Designing a minibinder against a cytochrome P460 family protein

The target is a cytochrome P460 family protein from Roseimicrobium sp. ORNL1.

Target sequence: MVRQDSQAQDAASQPDAGAGTKTPVVDAAKTNQPEDAAVFVTEIPAGYRDWKLISVAREEGSIDDIRAVLGNDIAIKAYREGTLPFPDGAIIARLAWSLIPSEENNRAFGKEQSHVAGAPKNGVQFMVKDSKKYAATGGWGYGQFENGSGKTVERAKLATCFACHEAIQSRDYVFTHYAH

Starting binder: MEEVNFEKFAKALKKSLKYLKEFEKLVKEGKMSPEEIAMFIQEILVSMDQIIYLIPDPEEKKKARKLKEQMAKENPELMKLAEELEKKEKEERR

A model of the two together, with the target as the first chain:
Amino acid sequence: MVRQDSQAQDAASQPDAGAGTKTPVVDAAKTNQPEDAAVFVTEIPAGYRDWKLISVAREEGSIDDIRAVLGNDIAIKAYREGTLPFPDGAIIARLAWSLIPSEENNRAFGKEQSHVAGAPKNGVQFMVKDSKKYAATGGWGYGQFENGSGKTVERAKLATCFACHEAIQSRDYVFTHYAH
Amino acid sequence: MEEVNFEKFAKALKKSLKYLKEFEKLVKEGKMSPEEIAMFIQEILVSMDQIIYLIPDPEEKKKARKLKEQMAKENPELMKLAEELEKKEKEERR
Repeated sequence: MVRQDSQAQDAASQPDAGAGTKTPVVDAAKTNQPEDAAVFVTEIPAGYRDWKLISVAREEGSIDDIRAVLGNDIAIKAYREGTLPFPDGAIIARLAWSLIPSEENNRAFGKEQSHVAGAPKNGVQFMVKDSKKYAATGGWGYGQFENGSGKTVERAKLATCFACHEAIQSRDYVFTHYAH
Repeated sequence: MEEVNFEKFAKALKKSLKYLKEFEKLVKEGKMSPEEIAMFIQEILVSMDQIIYLIPDPEEKKKARKLKEQMAKENPELMKLAEELEKKEKEERR
């Protein structure tokens, strides 16, 4: 699911929970069929690690990560100006990590009060705005990729993304708020 | 533009549950692992909470929470899978 978390979270950890780095780099069953490209993001957008921050969030409970939402220049401008719907070309990325204690800082402080991002966790998720290409899903293509391998999540599994995002059409399907 | 409400929540929950039931079939056929479906269950549960949060009307928000609780009670096998993934992640964090 490529859900962008709202209310100070969107967007999507490290070694211990992410032992899945043994997944093959290339999967013969991957979802790069022509019809997948008409509804899903099938390749990792280049350069996403250099994009600008939209928000950060902590998800406790079953998800248990710390996450950041990044956006390309088009997405960032739309967030800052409050533009809805998002213009074509906007891309939103969610990165996430496990949250682990900082042993060094806790030792220095004398108590457990410092945490840092650990292993990448819960995949990397994308929403790509293209009102013509992704018309079937509200103008947004959805993608999710495994940490490490970068393997694309299959389309049957990605179909759940729009089921949830459809509920917030009034926000152009985006859960995330801009962290000022 | 229409605000998030109970009807939108209920529709999203119903569609998500339909997909999860399809995934259960894939697990039985060996085409999806129990860990994969458990991750989708967790993602959907979080998404449902986020939709509930965005509902402005407190009475509709309350109805949505009750419906989510009812869904969990009616689908104990799905909840068990999600609990097993959560338990595994807590053990690995320790």

All structures and outcomes here are computed predictions rather than measurements, so real binding may differ.

1. With Ser16 to Val, Glu43 to Gln and Val46 to Ser, the binder is predicted to bind more tightly than the starting design. In helix 2, Glu43 only grazes the target's Ile63 and Gln125, whereas neutral Gln43 packs against Ile63. Position 46 keeps its contact with that isoleucine, and position 16 in helix 1 still just brushes target Ala163 and Cys164. The pose shifts, costing contacts that include binder Lys11's salt bridge to target Glu166. No single mutation can take the credit, and all three carry forward in the new incumbent.

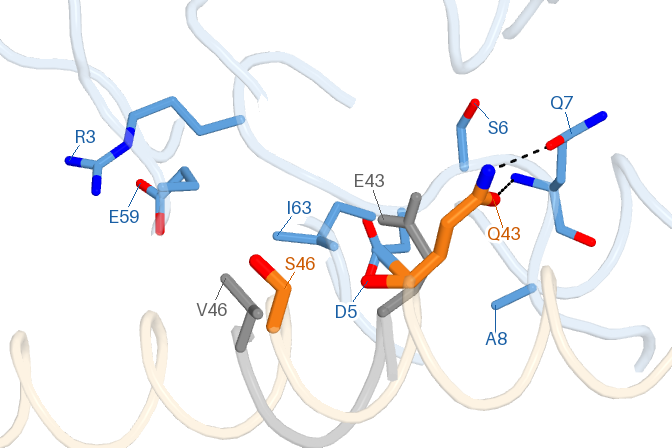
Glu43 to Gln and Val46 to Ser, with old side chains in gray, new ones in orange, and target residues including Glu59 and Ile63 in blue. Each close-up shows one of several predicted models, with close polar atoms joined by dashes; the text goes by what most predictions agree on, which may be fewer bonds.

2. The Leu20 to Glu form is predicted to grip the target far less tightly than the incumbent. Neither side chain at this helix 1 position makes a steady target contact, yet the binder moves, its Glu36 losing a salt bridge to target Lys157 and its Ser46 leaving target Ile63. The effect looks indirect: a charge in place of leucine may disturb the binder's own packing. Leu20 stays.

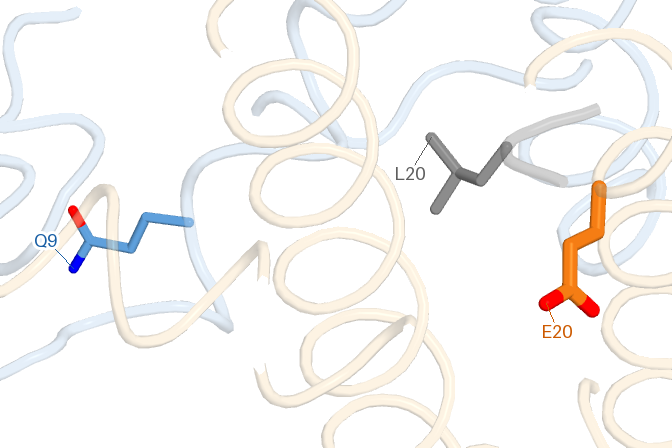
Leu20 to Glu, shown with target Gln9.

3. With Phe23 to Trp applied, predicted binding is enhanced. In the incumbent, this helix 1 phenylalanine rests on target Gln9, while tryptophan lies against Lys157 and Thr160 on a target helix. The larger indole plausibly covers the lysine's aliphatic stem and the threonine's methyl better. As the pose adjusts, binder Gln43 gains a hydrogen bond to target Gln125, and binder Ile44 and Arg93 meet target Thr160 and Ile100, respectively. This variant becomes the incumbent.

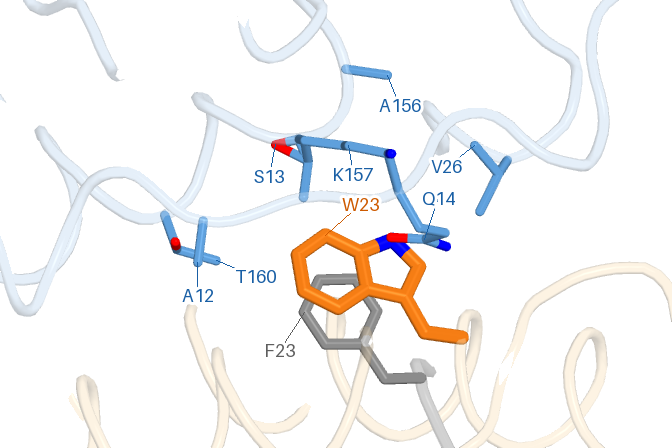
Phe23 to Trp, with target residues including Ala156, Lys157 and Thr160.

4. If Lys15 to Pro, Tyr19 to Leu and Gln42 to Val are combined, affinity is expected to decrease sharply. In the incumbent, Lys15 forms salt bridges with target Glu35 and Glu166, Tyr19 covers target Ala159 and Thr160, and Gln42 hydrogen bonds to the backbone of target Ser62. The variant cannot be placed reliably on the target, so there are no new contacts to compare. Proline inside helix 1 is a natural suspect, though it is not tested alone. The incumbent stands.

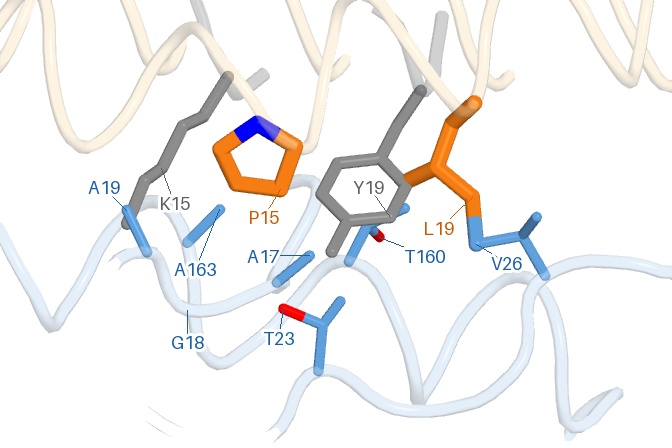
Tyr19 to Leu and Lys15 to Pro, with target residues including Val26, Thr160 and Ala163.

5. Basically, Val4 to Leu pushes predicted binding a long way down. Valine in the binder's N-terminal loop sits on target Ile168, whereas leucine sits on target Ala167, which binder Lys8 no longer contacts. The pose shifts, and distant binder Arg93 loses its hold on target Leu99 and Ile100. The spot seems to suit valine's compact shape, with a longer side chain nudging the whole binder. Val4 is kept.

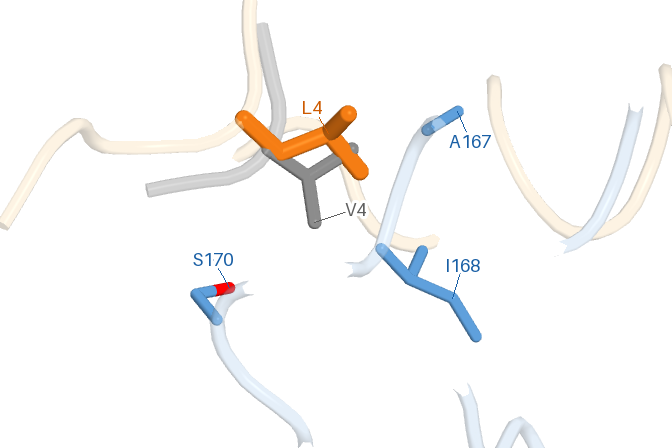
Val4 to Leu, with target Ala167, Ile168 and Ser170.

6. With Gln43 to Tyr, Gln50 to Asp and Tyr53 to Trp, all in helix 2, the modelled binder binds far less tightly. Position 43 trades its hydrogen bond to target Gln125 for packing against target Asp5. Asp50 still touches target Phe175 but puts a negative charge near target Glu59, which is probably repulsive. Trp53 reaches target His177, where tyrosine had no steady partner. Binder Gln42 also loses its bond to the target's Ser62 backbone in the shifted pose. None of the three is retained.

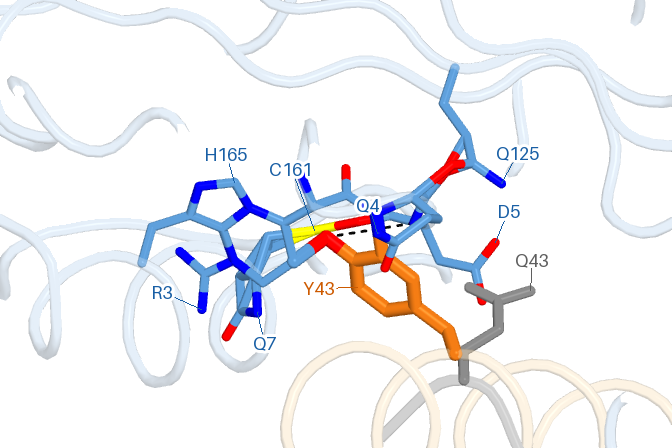
Gln43 to Tyr, with target residues including Asp5 and Gln125.

7. The Glu89 to Ser form has a much weaker predicted grip. Glu89 in helix 4 forms a salt bridge with Lys121 on a target loop, while short, neutral serine makes no lasting contact. The binder shifts, and its Gln42 and Arg93 lose hydrogen bonds to the target backbone. This suggests that the charge pair helps position more than its own helix. Glu89 stays.

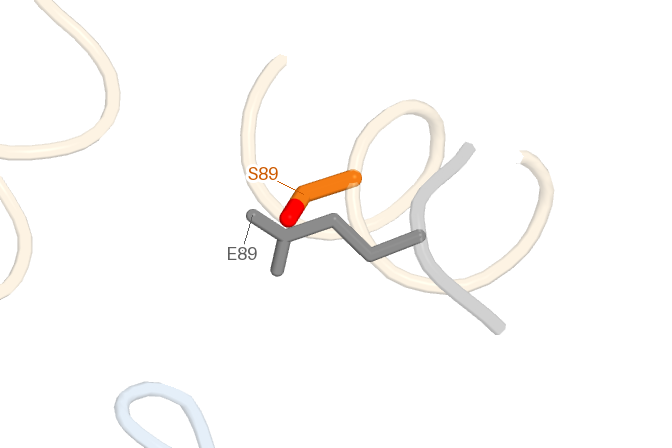
Glu89 to Ser, with the old binder overlaid on the new pose and no target residue near enough to draw.

8. With Tyr19 to His, Phe40 to Tyr and Gln50 to Leu applied, computed binding is greatly reduced. Each position keeps its target partners: Ala159 and Thr160 for 19, Lys157 for 40, and Phe175 for 50. The local contacts therefore don't explain the drop. Elsewhere, a shift takes binder Glu36 from target Lys157 toward the like-charged Glu154 and breaks binder Gln43's bond to target Gln125. The blame cannot be divided, and the incumbent is unchanged.

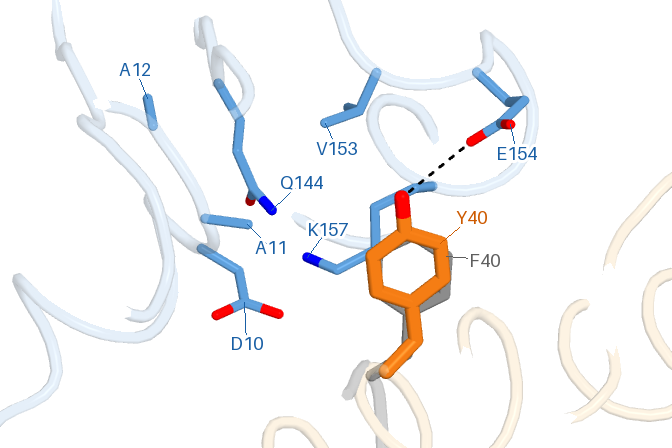
Phe40 to Tyr, with target residues including Val153, Glu154 and Lys157.

9. Given Val16 to His, Tyr19 to Ile and Lys31 to Arg, affinity is expected to fall steeply. Val16 and Tyr19 both lean on target Thr160 in the incumbent, while Lys31 sits in a loop without a steady partner. No dependable bound arrangement emerges for the variant. A bulkier polar residue at 16 and the loss of the ring at 19 may spoil the fit of helix 1, but that is conjecture. All three are dropped.

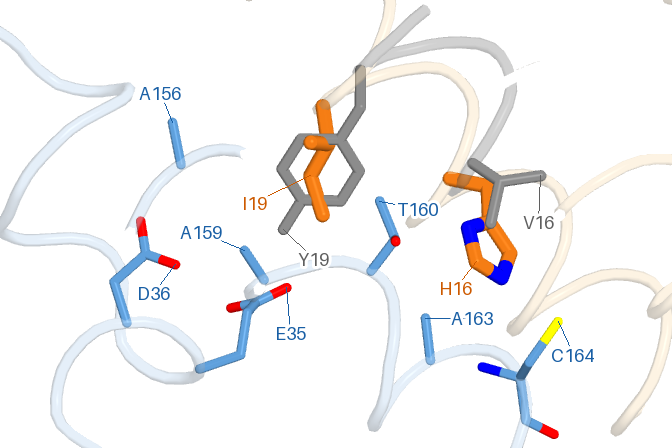
Tyr19 to Ile and Val16 to His, with target residues including Ala159, Thr160 and Ala163.

10. Together, Tyr19 to His, Leu26 to Phe and Arg93 to Met push predicted binding downward. The pose moves, and His19 keeps target Thr160 but loses Ala159. Phe26 gives up the contact leucine had with target Val26. In helix 4, Met93 replaces none of arginine's interactions with the target: a salt bridge to Asp64, a hydrogen bond to the Leu99 backbone and packing against Ile100. Any of these losses could contribute, and the incumbent remains.

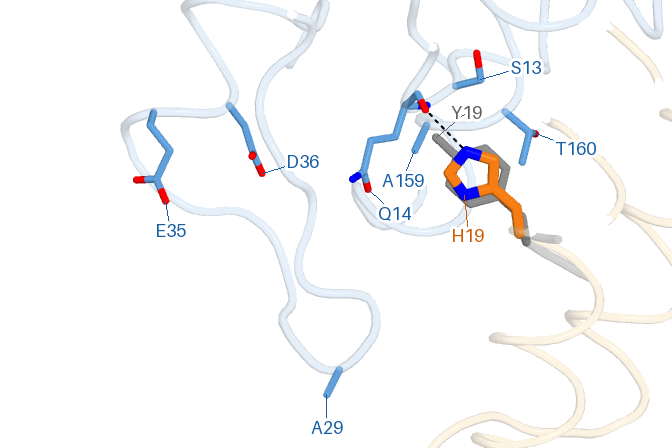
Tyr19 to His, with target residues including Ala159 and Thr160.

11. With Glu2 to Lys, Phe40 to Tyr and Ala82 to Leu, the binder is predicted to bind more tightly. The local changes are modest: position 2 still skims target Ser170, the ring at 40 still lies on target Lys157, and Leu82 in helix 4 just reaches target Ser62. In the shifted pose, binder Trp23 adds target Ala156, and binder Gln43 swaps a hydrogen bond from target Gln125 to Asn122. Binder Glu36 loses its bridge to target Lys157 and nears Glu154, so that bridge seems dispensable. Phe40 to Tyr also appears in the much poorer variant 8, leaving its own contribution unclear. All three enter the new incumbent.

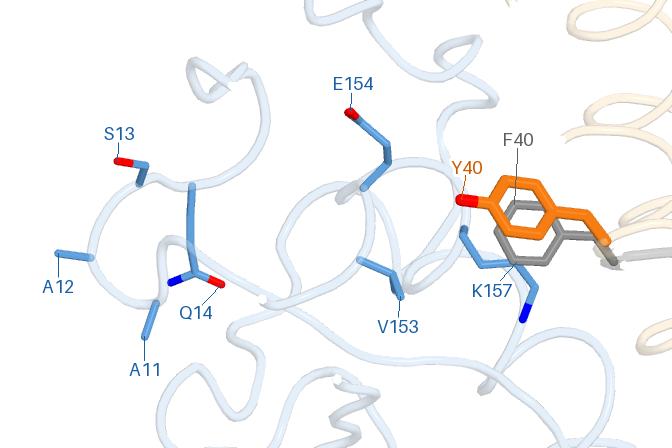
Phe40 to Tyr, with target residues including Gln14, Val153, Glu154 and Lys157.

12. The form carrying Lys11 to Tyr, Tyr19 to Leu and Ile44 to Leu is expected to grip far less tightly. In the incumbent, Lys11 hardly meets target Glu166, but Tyr19 and Ile44 converge on target Thr160 from helices 1 and 2. The variant's placement is too uncertain to read contacts from. Reshaping both side chains around that threonine is a plausible cause, though unproven. The mutations are discarded.

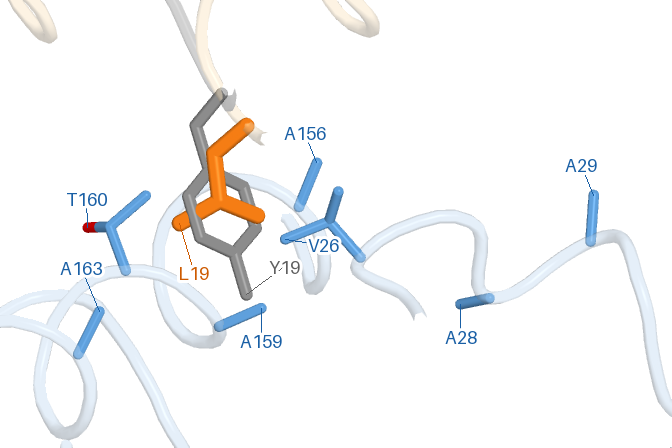
Tyr19 to Leu, with target residues including Ala156, Ala159, Thr160 and Ala163.

13. With Glu89 to Phe applied, modelled binding is strongly reduced. The salt bridge to target Lys121 disappears, and the ring finds no steady partner. The binder shifts, and its Gln43 loses both packing and hydrogen bonding with target Asn122. As with serine, the missing negative charge is the likely problem, and Glu89 is kept.

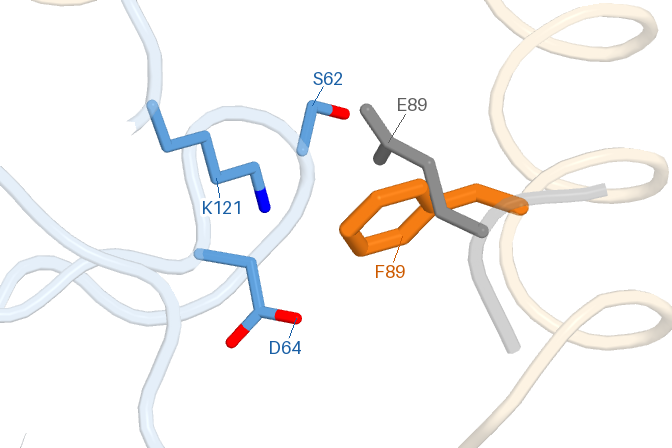
Glu89 to Phe, with target Ser62, Asp64 and Lys121.

14. In the case of Glu89 to Trp, affinity is predicted to decrease sharply. Tryptophan does reach the target, lying against Ile63, Asp64 and Lys121, but it cannot form glutamate's salt bridge, and binder Gln43 again parts from target Asn122. A small polar residue and two aromatics all do poorly as single mutations here, which suggests that added packing cannot replace the charge pair. The incumbent holds.

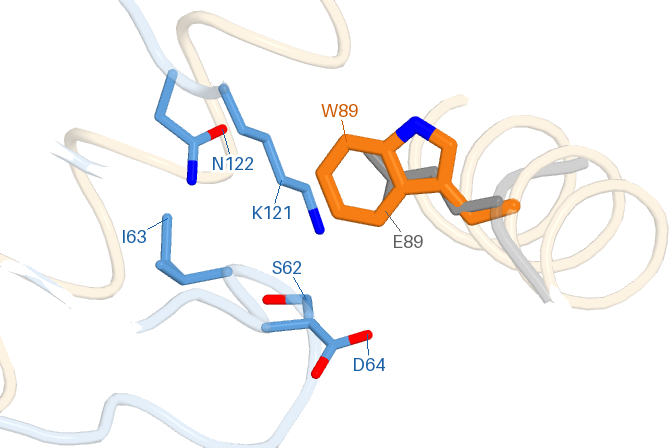
Glu89 to Trp, with target residues including Ile63, Asp64 and Lys121.

15. In combination, Val4 to Pro, Tyr40 to Phe and Gln43 to Glu push computed binding downward. Pro4 keeps target Ile168 and Phe40 keeps target Lys157. Gln43 hydrogen bonds to target Asn122, Gln144 and Lys157, whereas Glu43 bonds to Gln125 and Gln144 and forms a salt bridge with Lys157. Those contacts hardly explain a decline. Binder Met1 and Ile44 do lose target Ser170 and Thr160, respectively, which may outweigh binder Leu82's closer fit to target Ser62. The variant is not adopted.

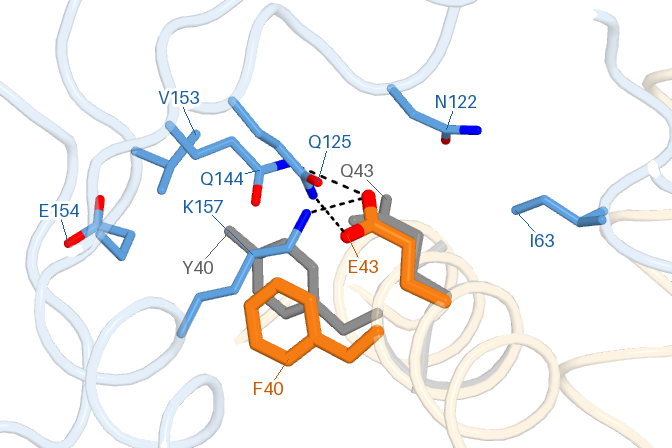
Gln43 to Glu and Tyr40 to Phe, with target residues including Asn122, Gln125, Gln144 and Lys157.

16. With Trp23 to Tyr, Leu26 to Ile and Ile51 to Leu, the binder is predicted to bind far less tightly. Tyr23 gains a hydrogen bond to the backbone of target Ala156 but no longer covers Thr160. Ile26 leaves target Val26 and only grazes Ala156. In helix 2, Leu51 keeps target Ala167 and Phe175 but loses Cys164, and the shift pulls binder Leu54 off target Arg171. Each conservative swap sheds some packing, so exact shape probably matters here. None is kept.

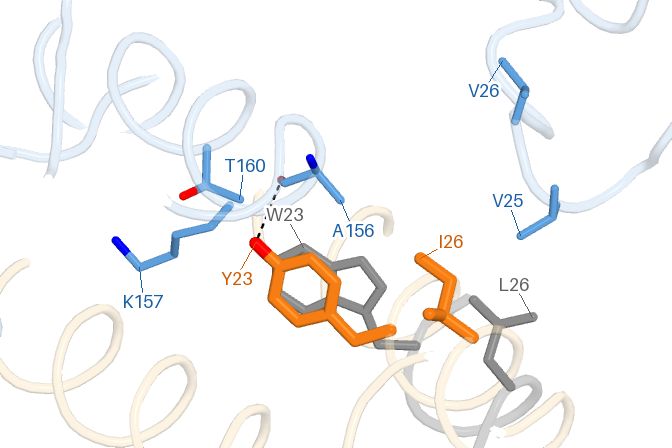
Trp23 to Tyr and Leu26 to Ile, with target residues including Val26, Ala156, Lys157 and Thr160.

The best design overall is variant 11, which has a confidently modelled interface and is predicted to bind far better than the start. It carries Glu2 to Lys, Ser16 to Val, Phe23 to Trp, Phe40 to Tyr, Glu43 to Gln, Val46 to Ser and Ala82 to Leu.

Final binder: MKEVNFEKFAKALKKVLKYLKEWEKLVKEGKMSPEEIAMYIQQILSSMDQIIYLIPDPEEKKKARKLKEQMAKENPELMKLLEELEKKEKEERR

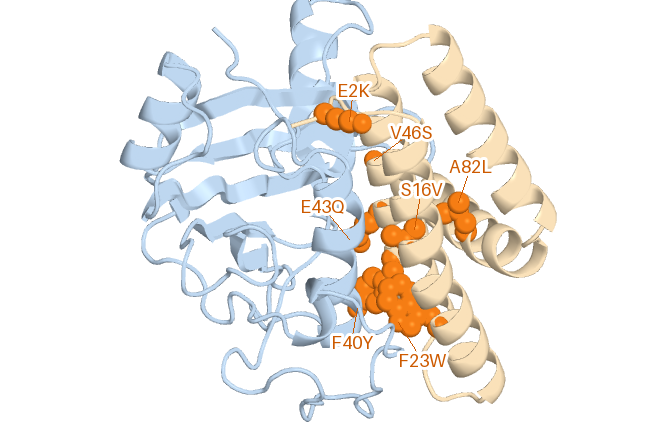
The final complex, with the target in pale blue, the binder in pale orange and side chains that differ from the start as orange spheres.

Along the target's stretch from Ala156 to Ile168, the predictions favor closely fitted aromatic and aliphatic side chains. Binder Trp23 over target Ala156, Lys157 and Thr160 is the one gain traced to a single mutation. It is accompanied by binder Tyr19 and Ile44 around target Thr160, a ring at 40 on target Lys157, Ile51 on target Cys164, Ala167 and Phe175, and compact Val4 on target Ile168. Every variant replacing Tyr19 fares worse, although always with other mutations present.

Toward the target's loops, the predictions favor polar and charged partners. The best supported is binder Glu89 opposite target Lys121. With less direct evidence, they also favor Arg93 opposite target Asp64, Gln42 bonding to target Ser62, and Gln43 among target Asn122, Gln144 and Lys157. They argue against removing the charge at binder position 89, lengthening Val4 to leucine or putting glutamate at 20, and more tentatively against proline in helix 1 or an acidic residue at 50 beside target Glu59.